Stepwise substitutions in a nanobody against an NlpC/P60 domain-containing protein

The target, an NlpC/P60 domain-containing protein from Gammaproteobacteria: MNTVPKHTQEHILALARRCLLTPFRHQGRQIGIGLDCAGVAFYILDQLGLPYTDLTGYPRTPYKGMLKAAMDAQPSLRPVATPEPGDILLMRITRAPQHVAIYSGLIDGHPHIIHSYSTVEKVVEHVIDADWRARIIQAYRITP

The starting nanobody, numbered sequentially along its chain: EVQLVESGGGLVQAGGSLRLSCVASGINISKNFMAWYRQPPGNERDWVATIAKKFIDYADSVKGRFTVSRDNAKNTLYLQMNSLEPEDTATYYCWDNQNNIWGQGTLVTVSS

In silico complex, binder last:
């Protein structure tokens, strides 16, 4: 019932990959110029014409629970138990949920994410190693 | 009630053209994430084309020959099919992602 059609997942990932190498910018919403972690997700939703509530005015380090509450309130996102390619992953950076990434599926048998991460200062795609896997709190499926 | 109705199918010779229409009622489809699928006789539904707010894509087998579009004033999705081949023979369905609804389909037969 909650399975995303295979081609819908491919469209989401194609849009996520358009974001690769965009510089990180806090509250950035412009592909090629600057995106933050939420900016990648909202770019995908905007391109597909799916409704979303953009987040503005948030601090660089969102207070505890702020990002999760915002993700839970999104009209086009539904929480799911098992991540599938194209899902948005809510992640903790320290002790609280402060980051999101796109699950891009298996590449050479290894799970990967696409995200705008301030430490690397751009949108990148890389493997989910044990450290990154431990940060995953909740997966959200993009659906109307 | 919410409904998608395809039309425009028929018999056409290879190399010919057809335009399929998908008229929506009960919903507004402007900017919706929608797609065309086709089901060849005895086979599974295959994806043909997608149109969304700022995204269009095509299956490799139809790129350059088919064009998806919509007319918001008529609340209608179109599939323009040019240079038709016998392998394009199928029942064509439109699909609306937002409401997860399908049309009943329109049959396209391409003869040699």

Every structure and binding outcome described here was computed, and none was measured.

Step 1. The starting nanobody, the first reference, received p.Asn28Thr + p.Lys31Asn + p.Asn97Leu. In CDR1, Asn28 had no stable contact and Lys31 grazed target Leu48 and Gly49, while Asn97 in CDR3 rested on target Pro144. By the model, the variant was more likely to bind, and it became the reference. Thr28 and Asn31 stayed peripheral, Leu97 kept the Pro144 contact, and binder Phe33 now reached that proline too. Leucine may suit the nonpolar proline ring better than an amide does, though its contribution was not isolated.

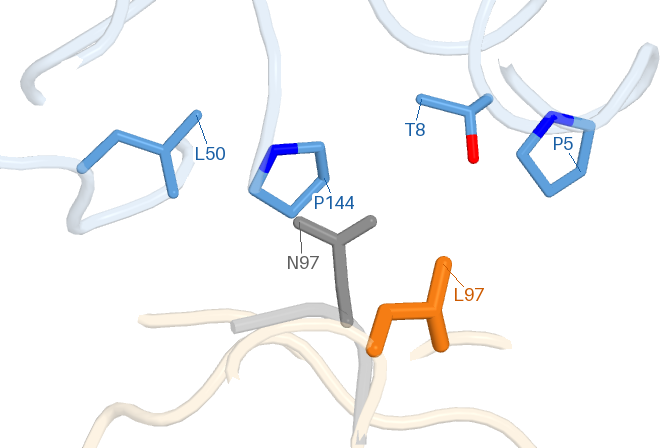
Position 97 in p.Asn97Leu, with the old side chain gray, the new one orange, and target Pro5, Thr8, Leu50 and Pro144 blue. Throughout, dashed lines are the polar contacts of just the one model drawn; the text follows the consensus of the predictions, so the two can differ.

Step 2. Next came p.Lys54Ile + p.Leu97Val + p.Asn100Tyr. Lys54 in CDR2 formed a salt bridge with target Asp46 and met target Gln47 through packing and a backbone hydrogen bond. Leu97 touched target Pro144, and Asn100 in CDR3 had no regular partner. Predicted binding became far less likely, so the reference stayed. No reliable pose emerged. Isoleucine branches close to the backbone and might have disturbed the pairing with Gln47, but either CDR3 change could also have mattered.

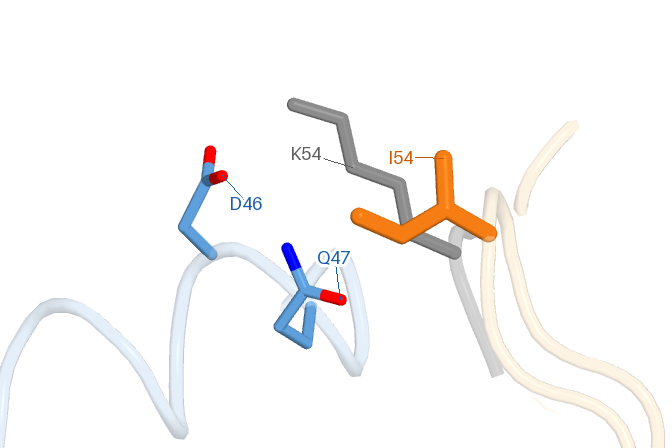
The p.Lys54Ile substitution, overlaid on the reference pose beside target Asp46 and Gln47.

Step 3. This step combined p.Phe55Ile + p.Asp57Gln + p.Asn100Gly. Phe55 in CDR2 lay against target His11, Leu15, Arg18 and Leu48, nearby Asp57 touched His11, and Asn100 was free. The model rated the variant far less likely to bind, and it was dropped. Its position on the target was uncertain. Isoleucine is hydrophobic but lacks a broad, flat ring, so it probably covered this helical patch less well.

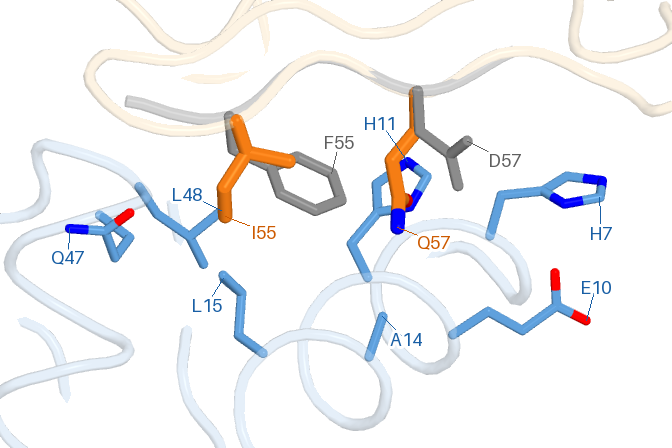
The p.Phe55Ile + p.Asp57Gln pair, overlaid on the reference pose near target His11, Leu15 and Leu48.

Step 4. In p.Phe33Glu + p.Leu97Met + p.Asn100Thr, the most connected residue replaced was Phe33 of CDR1, which contacted target Thr8, His11, Leu48 and Pro144. Leu97 shared Pro144, and Asn100 had no lasting contact. The result was far less likely to bind, by the model, and was not kept. No trustworthy complex was obtained. Burying a carboxylate among largely nonpolar neighbours costs it its hydration, making Glu33 a plausible cause.

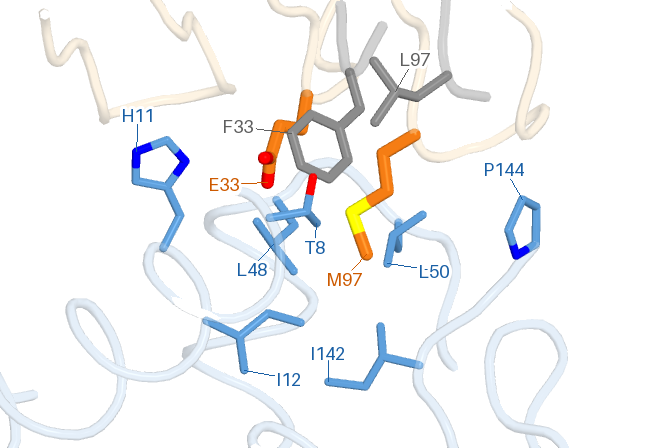
The p.Phe33Glu + p.Leu97Met pair, with target Thr8, His11, Leu48 and Pro144.

Step 5. The substitutions were p.Asn31Thr + p.Lys53Ile + p.Leu97Val. Lys53 in CDR2 made a salt bridge to target Asp46 and lay over target Gly49. Asn31 brushed target Leu48 and Gly49, and Leu97 met target Pro144. The reference stood, since the model found this variant far less likely to bind. It could not be placed with confidence. Isoleucine cannot pair with Asp46, although Val97, shared with step 2, was also a suspect.

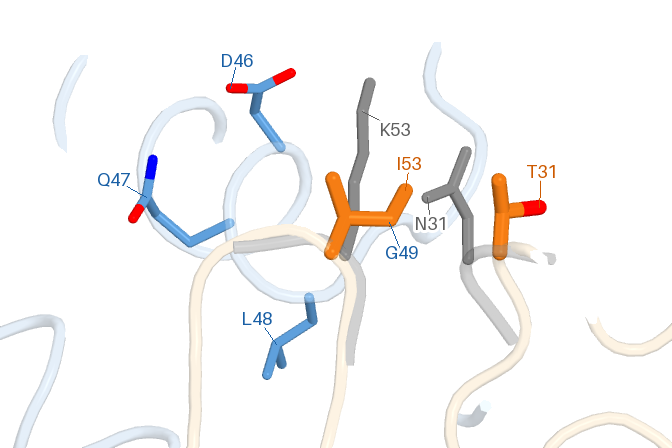
The p.Lys53Ile + p.Asn31Thr pair, overlaid on the reference pose along target Asp46 to Gly49.

Step 6. With p.Asn31Ile + p.Phe33Gly + p.Asp57Glu, the changes fell on Asn31 at the fringe of target Leu48 and Gly49, Phe33 amid target Thr8, His11, Leu48 and Pro144, and Asp57 against His11. Binding was far less likely in the prediction, and all three were discarded. No dependable pose was found. Glycine removes the side chain altogether, which may have left a cavity and made CDR1 more flexible.

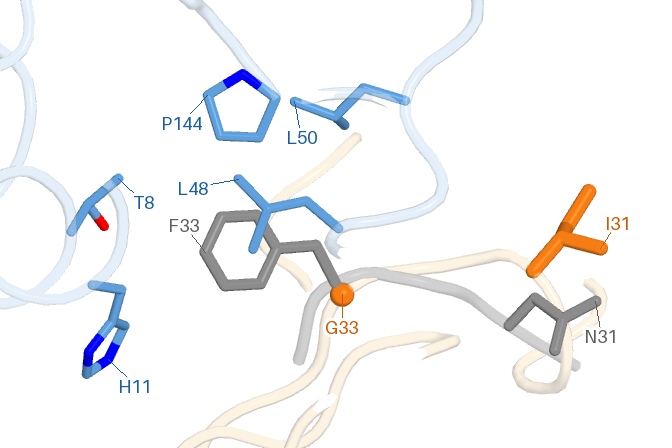
The p.Phe33Gly + p.Asn31Ile pair, overlaid on the reference pose with target Thr8, His11, Leu48 and Pro144.

Step 7. The set p.Asn31Asp + p.Phe33Tyr + p.Leu97Ser altered Asn31, lightly touching target Leu48 and Gly49, along with Phe33, packed among target Thr8, His11, Leu48 and Pro144, and Leu97, also on Pro144. By the model it was far less likely to bind, leaving the reference unchanged.

Tyr33 hydrogen-bonded to Thr8 and His11, while Asp31 and Ser97 kept their predecessors' contacts. Binder Tyr37 and Asp57 gained hydrogen bonds to target His7 and His11, respectively. However, binder Thr50 lost its bond to His11, Lys54 its salt bridge to target Asp46, and Phe55 its packing on Leu48. The new polar contacts may not have repaid the lost hydrophobic cover.

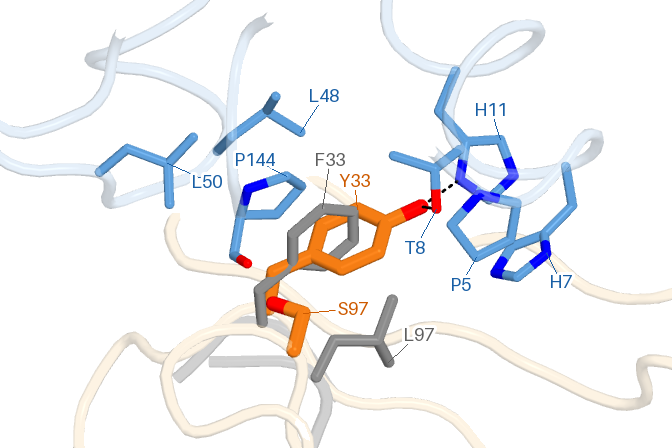
The p.Phe33Tyr + p.Leu97Ser pair, with target Thr8, His11, Leu48 and Pro144.

Step 8. Then followed p.Lys54His + p.Phe55Asn + p.Gln98Met. Lys54 engaged target Asp46 and Gln47, Phe55 covered target His11, Leu15, Arg18 and Leu48, and Gln98 in CDR3 leaned on target Leu50 and Pro144. The model judged this combination far less likely to bind, and it was set aside. Its pose was unresolved. A small polar amide at position 55 seems a poor partner for the two leucines that the ring had covered.

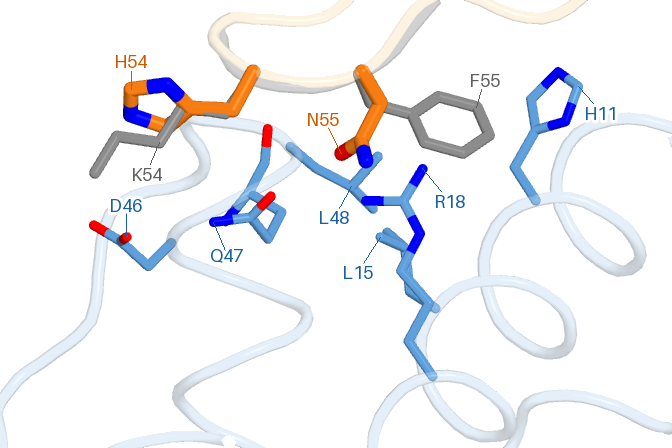
The p.Phe55Asn + p.Lys54His pair, overlaid on the reference pose near target His11, Leu15, Asp46 and Gln47.

Step 9. Each CDR changed in p.Phe33Leu + p.Ile56Thr + p.Gln98Asn. Phe33 had touched target Thr8, His11, Leu48 and Pro144, Ile56 nothing consistently, and Gln98 target Leu50 and Pro144. This design was far less likely to bind, by the model, and went no further. With no secure pose, contacts could not identify the cause. The shorter Asn98 might have fallen short of Leu50, or Thr56 might have unsettled CDR2.

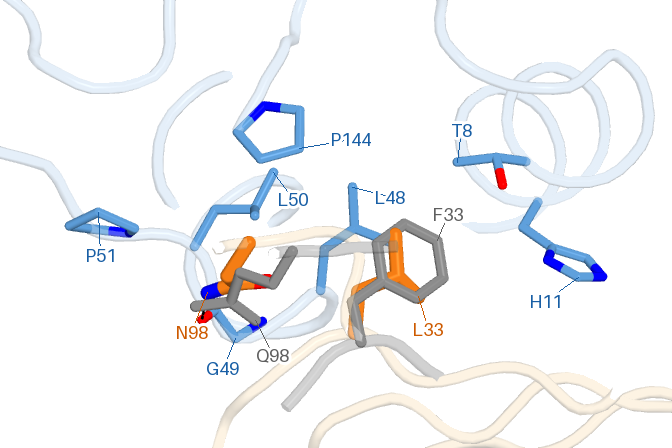
The p.Phe33Leu + p.Gln98Asn pair, with target Leu48, Leu50, Pro51 and Pro144.

Step 10. The next trio was p.Thr50Asn + p.Lys53Tyr + p.Trp95Tyr. Thr50 in CDR2 packed against and hydrogen-bonded to target His11, Lys53 contacted target Asp46 and Gly49, and Trp95 in CDR3 sat on target Pro5. The predicted chance of binding fell steeply, so the reference remained. The model settled on no arrangement. Losing the charge at position 53, shrinking the ring at 95 and crowding His11 were all possible reasons.

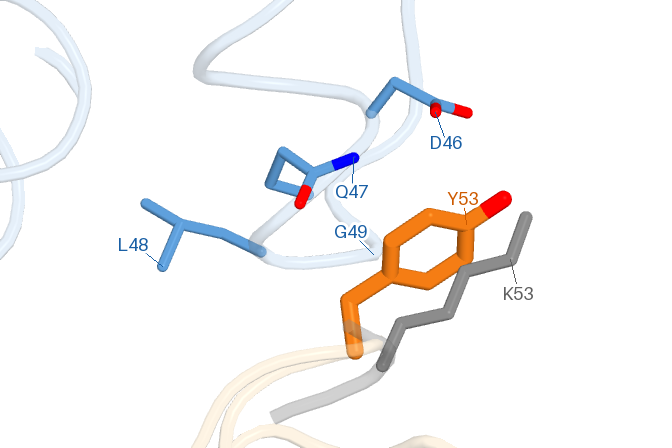
The p.Lys53Tyr substitution, overlaid on the reference pose along target Asp46 to Gly49.

Step 11. In p.Thr50Ser + p.Lys54His + p.Leu97Ile, the residues replaced were Thr50, bonded to target His11, Lys54, paired with target Asp46 and Gln47, and Leu97, on target Pro144. The variant was about as likely to bind as the reference, by the model, and did not replace it.

Ser50 and Ile97 preserved the earlier contacts. His54 lost the salt bridge but kept the packing and backbone bond with Gln47. Binder Tyr37 gained packing and a hydrogen bond with target His7, and Phe55 reached target Ala14. The salt bridge from position 54 thus appeared dispensable, which pointed toward the other two substitutions in step 8.

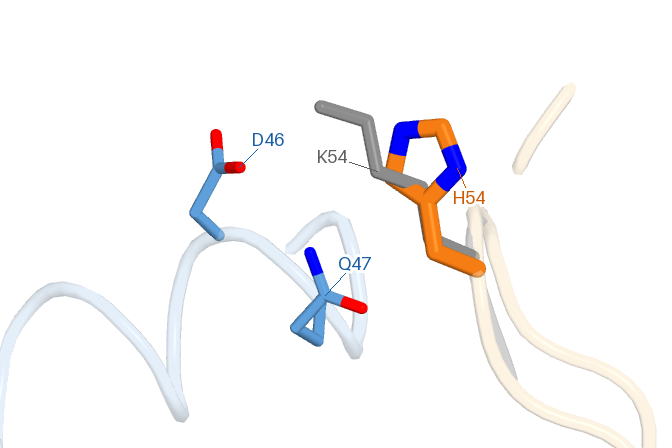
The p.Lys54His substitution, beside target Asp46 and Gln47.

Step 12. This step introduced p.Lys53Val + p.Phe55Ser + p.Asn100Thr. Lys53 had lain by target Asp46 and Gly49, Phe55 across target His11, Leu15, Arg18 and Leu48, and Asn100 had no fixed partner. The model made binding far less likely, and nothing was carried forward. No convincing pose remained, perhaps because CDR2 had lost both a charge pair and a large hydrophobic surface.

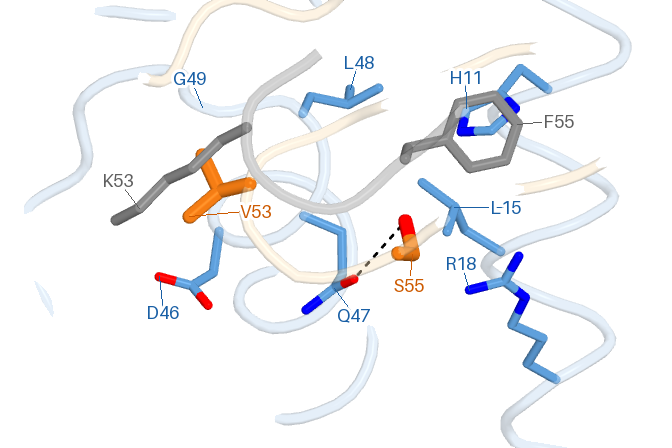
The p.Phe55Ser + p.Lys53Val pair, with target His11, Leu15, Asp46 and Leu48.

Step 13. All of p.Thr50Lys + p.Lys54Tyr + p.Asp57Glu fell in CDR2, where Thr50 and Asp57 touched target His11 and Lys54 met target Asp46 and Gln47. Far less likely to bind in the model, the variant was rejected. Its placement was unreliable. A long, charged lysine may not have fitted beside His11, where the small threonine and serine had both been accommodated.

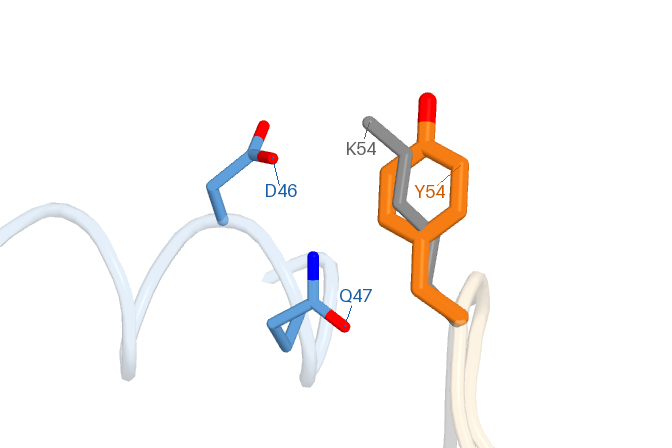
The p.Lys54Tyr substitution, overlaid on the reference pose beside target Asp46 and Gln47.

Step 14. The reference then received p.Asn31Ala + p.Lys54Ser + p.Phe55Gln. Asn31 skimmed target Leu48 and Gly49, Lys54 contacted target Asp46 and Gln47, and Phe55 spanned target His11, Leu15, Arg18 and Leu48. By the model, binding was far less likely, and the reference held. No clear pose was predicted. As in steps 8 and 12, a polar residue at position 55 probably served the leucine patch poorly.

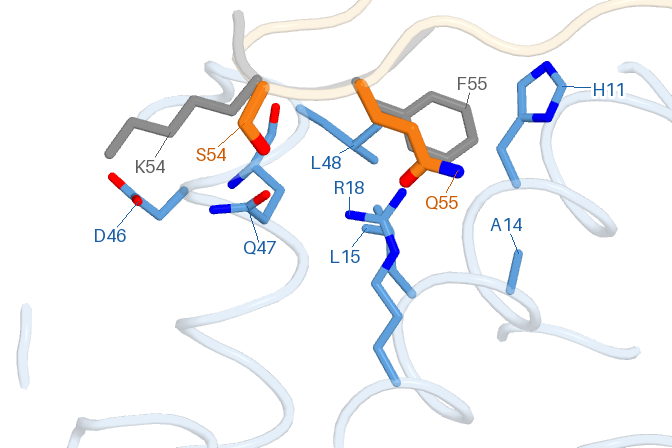
The p.Phe55Gln + p.Lys54Ser pair, overlaid on the reference pose near target His11, Leu15, Asp46 and Gln47.

Step 15. Three polar residues became hydrophobic in p.Asn31Leu + p.Thr50Leu + p.Asn100Met. Asn31 had been marginal to target Leu48 and Gly49, Thr50 had hydrogen-bonded to target His11, and Asn100 had no persistent contact. The design came out far less likely to bind in the prediction and was abandoned. It lacked a credible pose. Leu50 in the binder may have been too bulky beside His11.

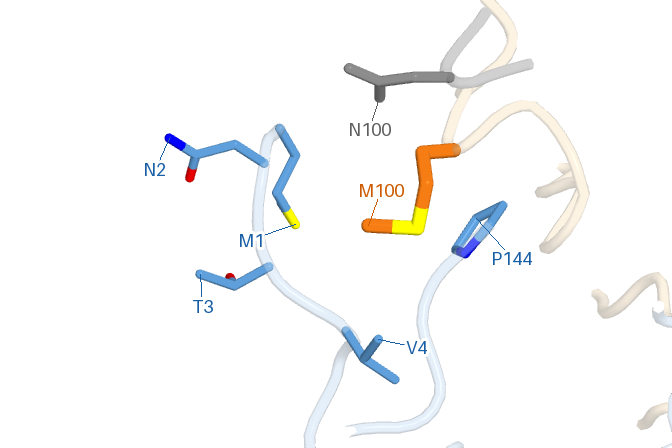
The p.Asn100Met substitution, with target Met1 to Val4 and Pro144.

Step 16. The combination p.Thr50His + p.Phe55Gln + p.Asn100Gly replaced the unengaged Asn100 and two neighbours of target His11, namely Thr50 and Phe55, the latter also touching target Leu15, Arg18 and Leu48. Again the reference was retained, the variant being far less likely to bind by the model. Its pose was indeterminate. Extra bulk at position 50 and the missing ring at 55 could each have spoiled the fit around His11.

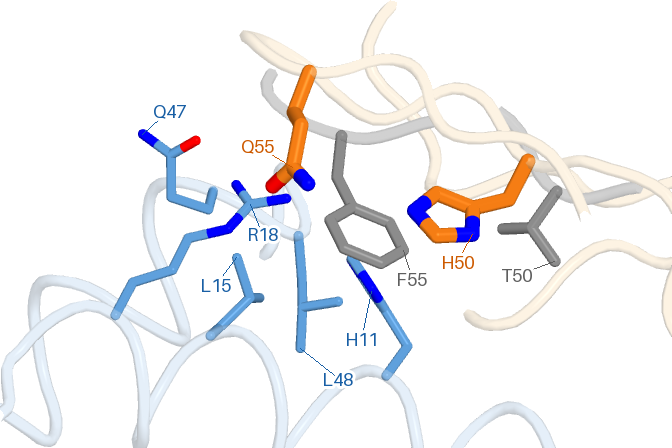
The p.Phe55Gln + p.Thr50His pair, with target His11, Leu15, Arg18 and Leu48.

Step 17. The substitutions were p.Asn31Glu + p.Phe33Leu + p.Asn99His. Asn31 grazed target Leu48 and Gly49, Phe33 contacted target Thr8, His11, Leu48 and Pro144, and Asn99 in CDR3 had no stable partner. The model found the variant far more likely to bind, and it became the reference.

Leu33 gave up the ring's packing and made a backbone hydrogen bond with Leu48. Glu31 remained marginal, and His99 just reached target Thr143. Binder Lys53 added packing on target Asp46, Asp57 a hydrogen bond to His11, and Trp95 contact with Thr8. Lost were the Thr50 bond to His11, the Lys54 salt bridge and the Gln98 contact with Pro144. The smaller leucine may have let the backbones draw together, but it had also appeared in step 9, so the accompanying substitutions evidently mattered.

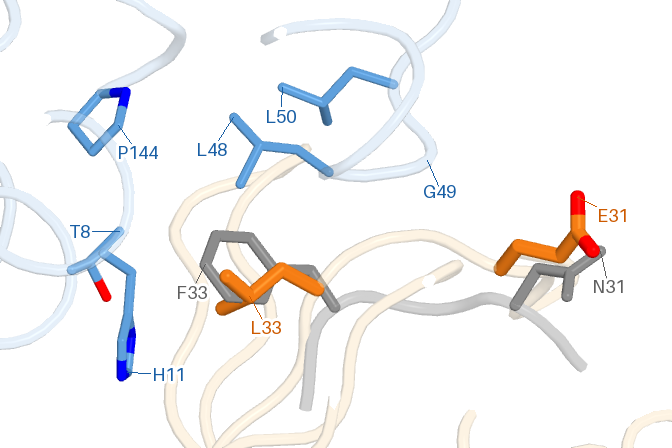
The p.Phe33Leu + p.Asn31Glu pair, with target Thr8, His11, Leu48 and Gly49.

Step 18. This reference received p.Leu33Val + p.Lys53His + p.His99Tyr. Leu33 was backbone-bonded to target Leu48, and His99 lightly touched target Thr143. Lys53 packed on target Asp46 and Gly49, with a salt bridge to Asp46 and a backbone bond to target Gln47. The variant was far less likely to bind, by the model, and was not adopted. No firm pose resulted. Mostly neutral histidine probably could not replace the lysine's charge, and branched valine may have strained the backbone pairing.

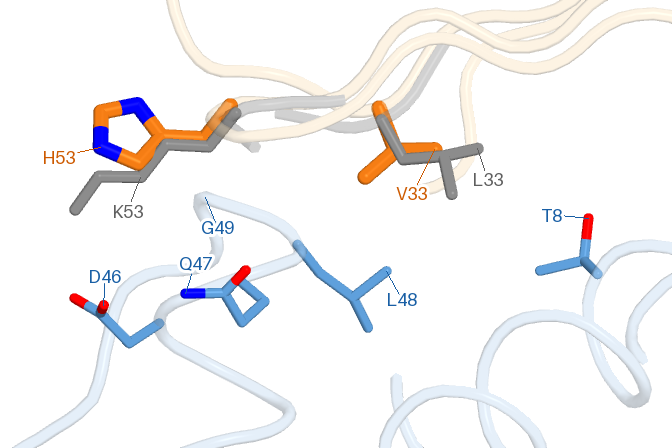
The p.Lys53His + p.Leu33Val pair, with target Thr8 and Asp46 to Gly49.

The best design came from step 17 and differed from the start by p.Asn28Thr + p.Lys31Glu + p.Phe33Leu + p.Asn97Leu + p.Asn99His. Its interface was confidently predicted, and by the model it was far more likely to bind than the starting nanobody.

Its sequence: EVQLVESGGGLVQAGGSLRLSCVASGITISENLMAWYRQPPGNERDWVATIAKKFIDYADSVKGRFTVSRDNAKNTLYLQMNSLEPEDTATYYCWDLQHNIWGQGTLVTVSS

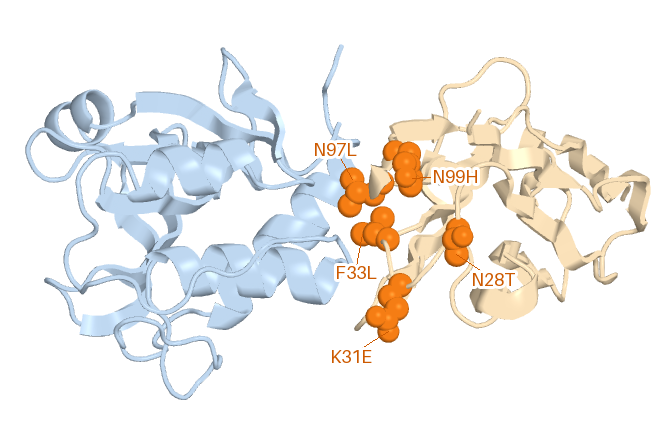
The final complex, with the target pale blue, the binder pale orange and side chains that differ from the start as orange spheres.

The predictions favored covering the target's helical face at His7, His11 and Leu15, plus nearby Leu48, with binder Trp47 in the framework and Phe55 in CDR2. Around His11 they favored a small residue at binder position 50, threonine or serine, with Asp57 supplying a hydrogen bond. Along target Asp46 to Gly49, they favored the positive charge of Lys53 and backbone hydrogen bonds from positions 33, 53 and 54, with less need for a charge at 54. In CDR3, nonpolar Trp95 and Leu97 covered target Pro5, Thr8, Leu50 and Thr143, while Gln98 lay on target Leu50 and Pro51.

The predictions disfavored designs that removed Lys53 or Phe55, enlarged position 50, or put glutamate, glycine, tyrosine or valine at 33 instead of leucine or phenylalanine. Because every substitution was tested alongside others, these preferences remained inferences from combinations.